# Tuning a nanobody against a TonB-dependent receptor-like protein

The target is a TonB-dependent receptor-like protein from Pontibacter, possibly just one domain of it: MKRLIFSLILAGCSLQAFAQQELIHPKEQQKQGMVPLPQPYIQINGQQIAQPSLALIKADNIESIDVLKDENATGKFGDKAKGGAILIKAKYTAEFSTMQDIYTLYRIPAAQQTLKVVINNKLVKDTNLILANLEQIEKVEVKKQDITAPVRWSLNDEEEFLHIIPKPQTKQ

The starting nanobody: DVQLVESGGGLVQPGGSLRLSCAASESIIKSNLMAWYRQGPGEQRELVAVIAPNGRSGYADSVKGRFTISRDNAKNMVYLLMSNLRPEDTAVYYCNRAPGGPWGQGTQVTVSS

Co-folded model of the target and the binder:
């Protein structure tokens, strides 16, 4: 129930935030006492992508979506698909750029290419899986972690992150 | 802060219909692939349906032809129209982006004769 969650957040923020937070946004740990839910495996045209990269895919490039679950997903993709699989087919004309292409286009200095990457306020675990339509990128900028925001990616308050900010998807 | 609110669950007879609703923040809905998940008794949470910002959708085989996911970007809503419901559709249904998180409380759907 939503009211139970509000109660737990208010009462448990001092203690349960320490026990659950560790260093990661508490909401991602599924506050209902369940084990963390596995995330779905996601691919575009057969290529696995980082889940936050979906925000950098222009919606008009999506031609179709297939969903697999249970043994259909894990039988095809293994344990990384235990949360299901989302198989996106993109239009033939879609052009995709990698993280290396983004570094080059935005003239990111080599010293900043070691920074952790955040897309649409979500930390990317493996930057090699970043795929984007460049036209969906509004801007790329380096920022320190905002310690007043509810989302924390690091214990180091001074740590800088490379942010890729998507454009809104304004049409269906 | 509450980012996702599911509603519309209830008790329904086999063959019946329900429409689930999901209210979510504008930043979640407009920029993301949205999904419905469900978790039945003693089961793991599973992906049921997804919808892209352009309206393209995909369904798990178990619900194809019976469930329809839709979105209303102006109202920041996602819906799941469930028809021809079966006892095995009994579950707590959760709305989220795909990949998901954070999670709401879900809405219970019970299909019983």
């Amino acid at each position: 129930m939503k009211r139970l969650i509000f109660s737990l957040i208010l009462a448990g923020c001092s203690l349960q935030a320490f026990a659950q937070q560790e260093l990661i946004h508490p909401k991602e740990q599924q506050k209902q006492g369940m084990v963390p839910l596995p995330q779905p495996y996601i691919q575009i045209n057969g290529q696995q992508i980082a889940q936050p990269s979906l925000a950098l895919i222009k919606a008009d490039n999506i031609e179709s979506i297939d969903v697999l679950k249970d043994e259909n997903a894990t039988g095809k993709f293994g344990d990384k698909a235990k949360g299901g699989a989302i198989l996106i087919k993109a239009k033939y004309t879609a052009e995709f750029s990698t993280m290396q292409d983004i570094y080059t286009l935005y003239r990111i200095p080599a010293a900043q290419q070691t920074l952790k990457v955040v897309i649409n306020n979500k930390l990317v675990k493996d930057t090699n899986l970043i795929l984007a339509n460049l036209e969906q990128i509004e801007k790329v900028e380096v920022k320190k972690q905002d310690i007043t925001a509810p989302v924390r990616w690091s214990l180091n308050d001074e740590e800088e992150f490379l942010h890729i900010i998507p454009k809104p998807q304004t049409k269906q | 802060d509450v980012q996702l609110v599911e509603s519309g669950g209830g008790l329904v007879q086999p063959g019946g219909s329900l429409r689930l609703s999901c209210a979510a923040s504008e930043s979640i809905i407009k920029s993301n692939l949205m999904a419905w998940y469900r978790q039945g008794p003693g089961e793991q949470r599973e992906l049921v349906a997804v919808i892209a910002p352009n309206g393209r959708s995909g369904y798990a085989d178990s619900v194809k032809g019976r469930f329809t996911i839709s979105r209303d970007n102006a109202k920041n809503m996602v819906y799941l129209l469930m028809s021809n419901l079966r006892p095995e559709d009994t579950a707590v249904y959760y709305c989220n982006r795909a990949p998901g998180g954070p999670w709401g409380q879900g809405t219970q759907v019970t299909v019983s004769s």

The target site includes a hydrophobic patch (L54, I62, I65, V67, I86, I88), charged residues such as D60, K69 and K122, and a loop around Q169. The starting binder meets the patch with L33 in CDR1, L47 in the framework and V50 in CDR2, while its E46 forms a salt bridge with target K69. Numbering runs sequentially along each chain and follows no antibody scheme.

Every structure and outcome here is computed, and none is confirmed by experiment.

## Trial 1: positions 54 and 99

It seems that N to L at position 54 with P to L at position 99, placed in the starting design, is very unfavorable to predicted binding. In CDR2, N54 hydrogen bonds to the backbone of target A59 and I62, which a leucine side chain cannot do. In CDR3, P99 rests against target Q39, P40, I42 and Q51. The variant has no reliable pose, and the blame can't be divided. The starting design remains the running best.

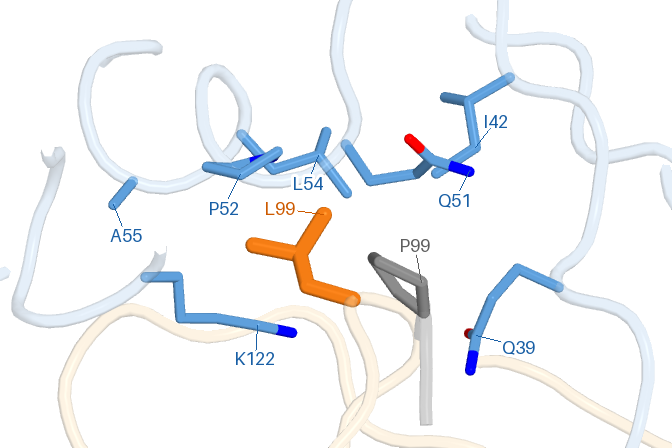
P to L at position 99, overlaid on the earlier pose near target Q39, I42 and Q51, with the old side chain gray, the new one orange and target residues blue. The close-ups each come from a single predicted structure, whose polar contacts are dashed; a bond that most other predictions lack is treated as absent in the text.

## Trial 2: position 33

The model says L to F at position 33 greatly strengthens the interface. Leucine contacts target L54 and I86; phenylalanine, in a shifted pose, contacts L54, I62, I65 and I88. The broad, nonpolar ring probably covers the patch better, outweighing the contacts that binder A52 and N54 lose with target I62. This becomes the running best.

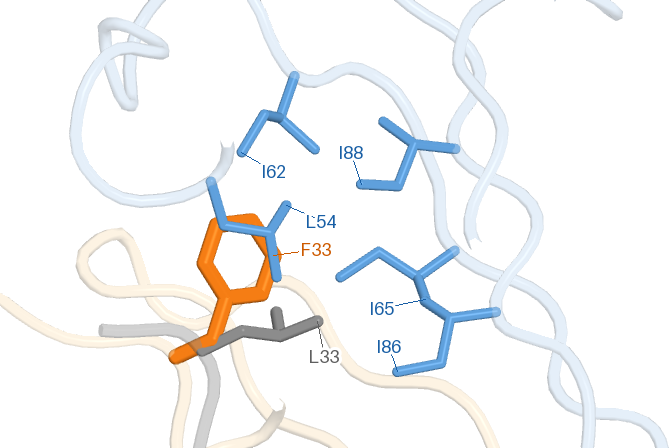
L to F at position 33, with target L54, I62, I65, I86 and I88.

## Trial 3: position 58

The predicted effect of G to N at position 58 is strongly detrimental. This CDR2 glycine only grazes target I65 and V67. Asparagine lies against I65 and hydrogen bonds to its backbone, but the binder now sits differently. Perhaps the previous pose has no room for the side chain. We keep G58.

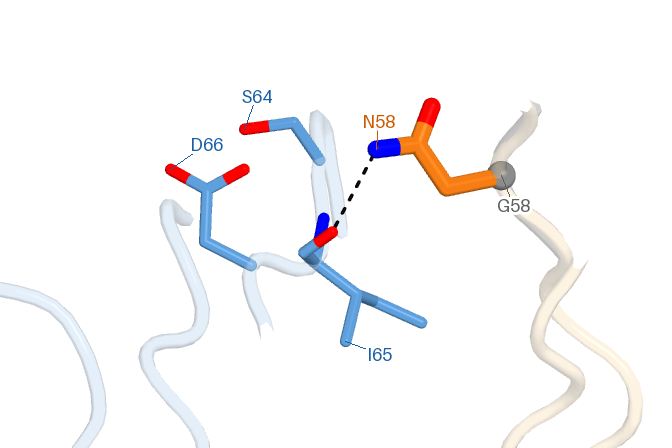
G to N at position 58 near target S64, I65 and D66, with the old binder overlaid on the new pose.

## Trial 4: positions 97 and 102

Placed in the running best, R to K at position 97 with P to G at position 102 seems inconsequential for predicted binding. In CDR3, R97 sits near the similarly charged target K122; lysine, still positive, just brushes it. Position 102 loses a marginal contact with target M34, and the pose shifts. Neither mutation is kept.

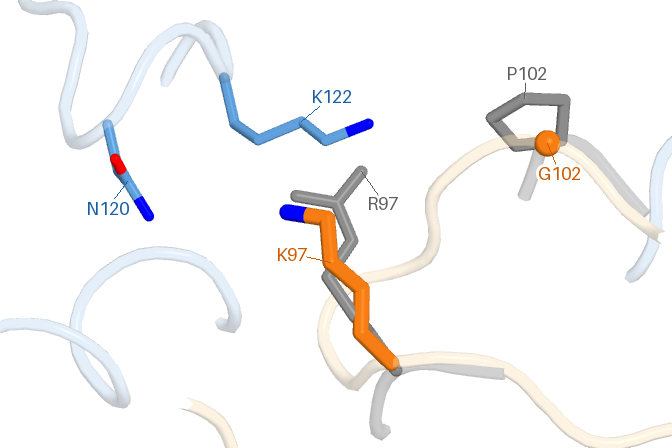
R to K at position 97 and P to G at position 102, with target N120 and K122 and the old binder overlaid on the new pose.

## Trial 5: positions 30 and 54

According to the model, K to R at position 30 with N to Y at position 54 strengthens the interface. Position 30 in CDR1 stays peripheral, trading a faint contact with target Q169 for one with P168. Where N54 reaches only target A59, tyrosine lies along A59, D60 and Q169 through K171, hydrogen bonding to D60 and the T170 backbone.

Elsewhere, binder K64 gains a salt bridge with target D66, and binder F33 loses target I65. Tyrosine looks like the main contributor, though this trial can't separate the mutations. Both join the running best.

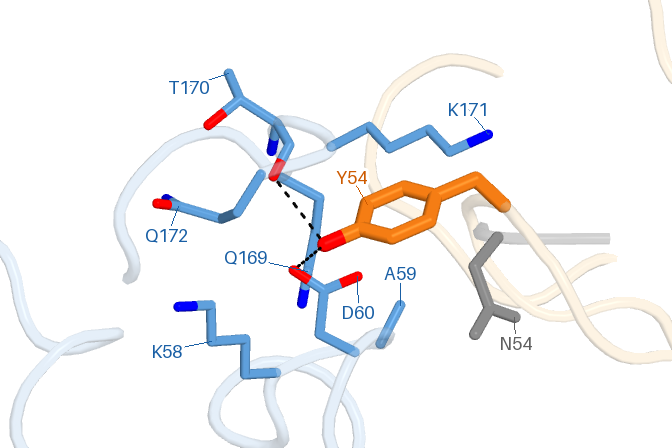
N to Y at position 54, with target A59, D60, Q169, T170 and K171.

## Trial 6: position 98

The effect of A to L at position 98 is predicted to be favorable. In CDR3, alanine sits at the fringe of target L54 and I86. Leucine adds P40, but all these contacts remain faint, and binder G100 loses a backbone hydrogen bond to target K122. Extra nonpolar bulk may help, though the contacts don't really explain the gain. L98 is carried forward.

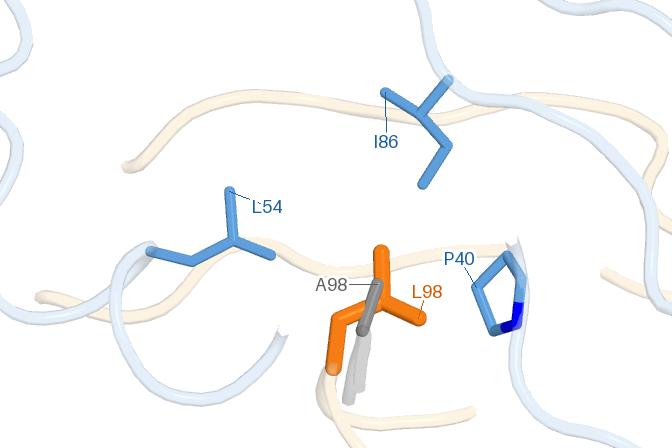
A to L at position 98, with target P40, L54 and I86.

## Trial 7: position 53

P to N at position 53 appears very unfavorable to modelled binding. The CDR2 proline rests on target A59 and Q169, and asparagine keeps only Q169. Binder S31 also loses its hold on Q169, and Y54 leaves A59. New hydrogen bonds from binder N32 to the target backbone apparently don't compensate. P53 stays.

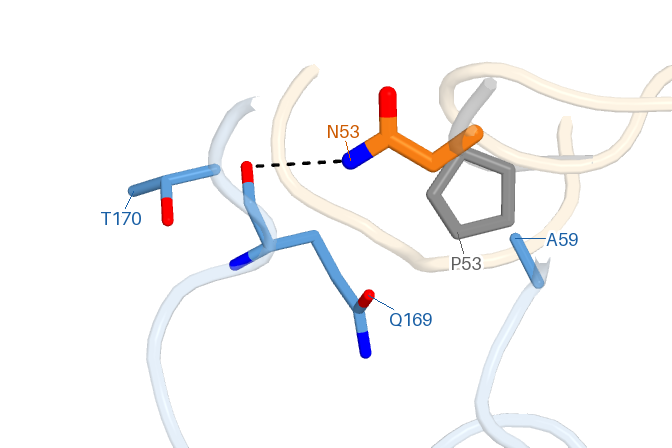
P to N at position 53, with target A59, Q169 and T170.

## Trial 8: position 53

The model says P to L at position 53 greatly weakens the interface. Leucine keeps target A59 and Q169 and adds T170, yet binder S31 and Y54 both lose Q169. Since polar and nonpolar replacements both suffer, proline's compact, rigid ring probably helps its neighbors sit against the target loop. The running best stands.

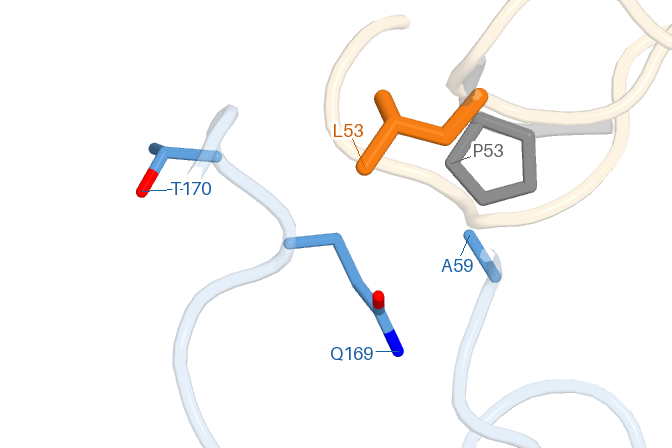
P to L at position 53, with target A59, Q169 and T170.

## Trial 9: position 33

The computed effect of F to M at position 33 is detrimental. Methionine keeps target L54 but misses I62 and I88, while binder Y54 loses target A59 and its hydrogen bond to T170. A flexible, greasy chain seems a poor substitute for the ring, so F33 stays.

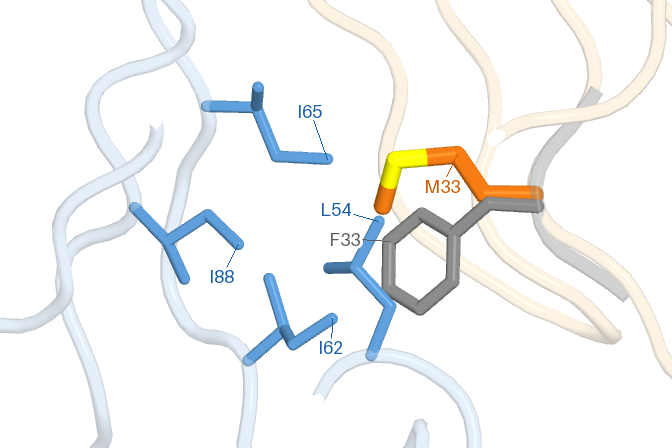
F to M at position 33, with target L54, I62, I65 and I88.

## Trial 10: positions 33 and 54

It seems that F to V at position 33 with Y to E at position 54 is very unfavorable to predicted binding. No trustworthy pose emerges. Valine is probably too short to span target L54, I62 and I88, and glutamate would replace tyrosine's hydrogen bond to target D60 with a nearby like charge. Either could be responsible, and both are dropped.

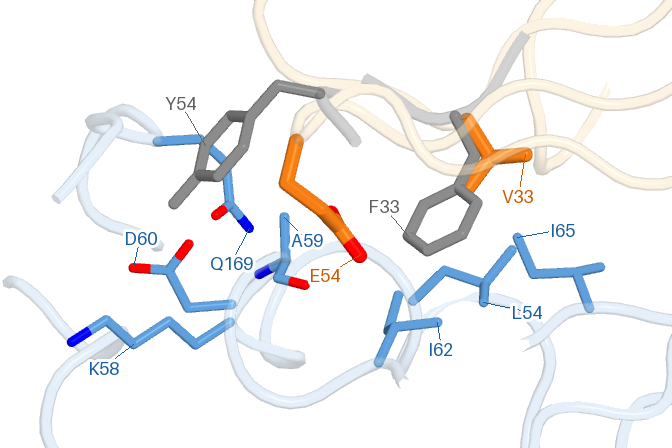
F to V at position 33 and Y to E at position 54, overlaid on the earlier pose near target L54, D60 and I62.

## Trial 11: positions 33 and 59

In the model, F to L at position 33 with Y to R at position 59 weakens the interface severely. Leucine contacts only target L54, and binder Y54 again loses target A59 and the T170 hydrogen bond. Position 59 in CDR2 skims target V67 with either side chain. Trial 2 suggests the lost ring is the cause, but arginine may contribute. Neither is kept.

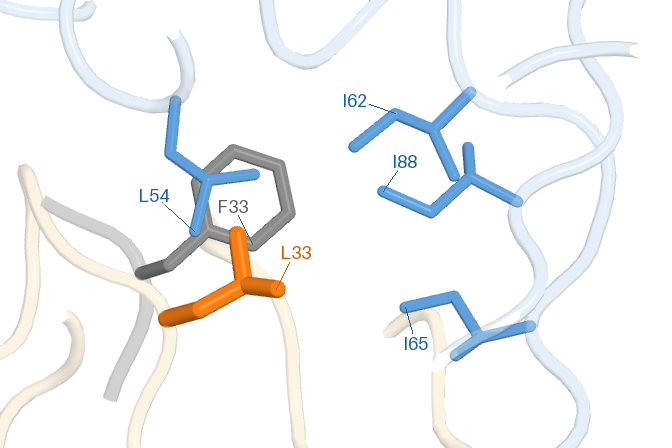
F to L at position 33, with target L54, I62, I65 and I88.

## Trial 12: positions 33 and 54

The predicted effect of F to Y at position 33 with Y to H at position 54 is detrimental. Y33 retains only target L54, perhaps because its hydroxyl is unwelcome among hydrophobic side chains. H54 still hydrogen bonds to target D60 and finds the K171 backbone, but the smaller ring loses Q169 and T170. The running best is unchanged.

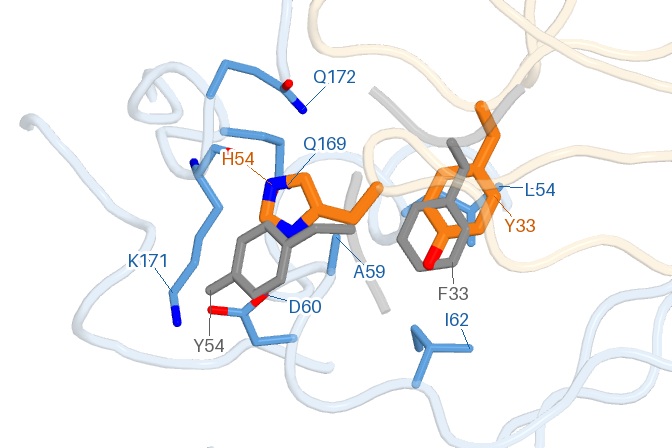
F to Y at position 33 and Y to H at position 54, with target L54, D60, I62 and K171.

## Trial 13: positions 33 and 97

In the running best, F to Y at position 33 with R to K at position 97 looks unfavorable to modelled binding. Y33 holds target L54 and I62 but misses I88, and binder S31 loses target Q169. K97, unlike R97 beside target K122, has no consistent partner. Lysine was part of a neutral pair in trial 4, so tyrosine is the likelier cause. Both are discarded.

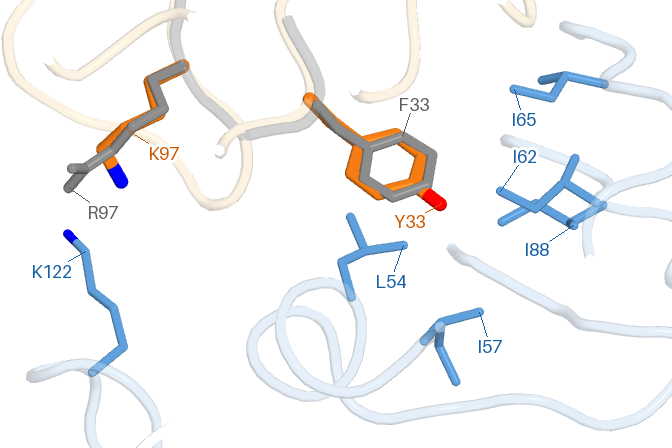
F to Y at position 33 and R to K at position 97, with target L54, I62, I88 and K122.

## Trial 14: position 54

The model says Y to D at position 54 weakens the interface. Aspartate keeps target A59, but loses tyrosine's hydrogen bonds and its reach to Q169 through K171. It also puts a negative charge near target D60. Short length and repulsion probably both matter, and Y54 stays.

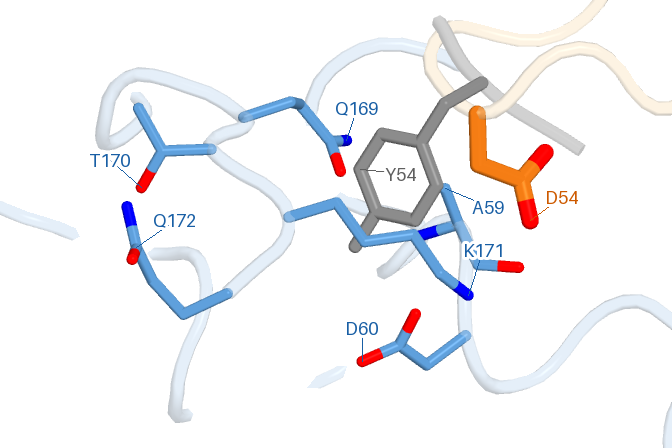
Y to D at position 54, with target A59, D60, Q169, T170 and K171.

## Trial 15: position 33

The effect of F to I at position 33 is predicted to be strongly detrimental. Isoleucine contacts target L54 but gives up I62 and I88, and binder V50 picking up target I65 doesn't make up for it. As with methionine, hydrophobicity seems insufficient without the ring's shape. We keep F33.

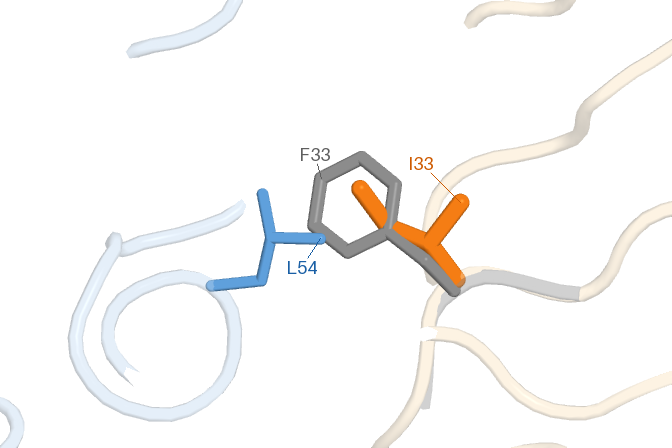
F to I at position 33 beside target L54, with the old binder overlaid on the new pose.

## What this target wants

The best design overall comes from trial 6 and carries R30, F33, Y54 and L98. It has a confidently modelled interface and is predicted to bind far better than the start.

Its sequence: DVQLVESGGGLVQPGGSLRLSCAASESIIRSNFMAWYRQGPGEQRELVAVIAPYGRSGYADSVKGRFTISRDNAKNMVYLLMSNLRPEDTAVYYCNRLPGGPWGQGTQVTVSS

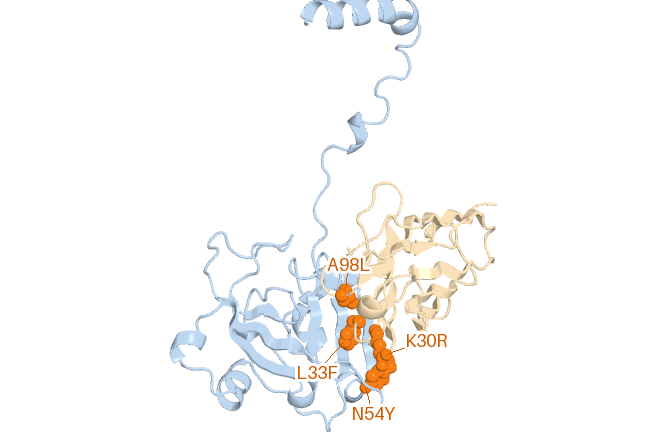
The final complex, with the target pale blue, the binder pale orange and side chains that differ from the start as orange spheres.

The predictions favor phenylalanine at binder position 33, spanning target L54, I62 and I88. At binder position 54 they favor tyrosine, a long aromatic that hydrogen bonds to target D60 and lies along the Q169 loop. They also prefer proline at 53, glycine over asparagine at 58, and leucine over alanine at 98. R30 is never tested alone.

Untested binder residues supply much of the rest: L47 and V50 cover target V67 and I86, R56 hydrogen bonds to the backbone of target I62 and E63, and E46 and K64 pair with target K69 and D66.

The predictions argue against aliphatic side chains or methionine at binder position 33, and probably tyrosine there too. They also disfavor acids at 54, next to target D60, and replacing P53, even when the replacement adds contacts of its own.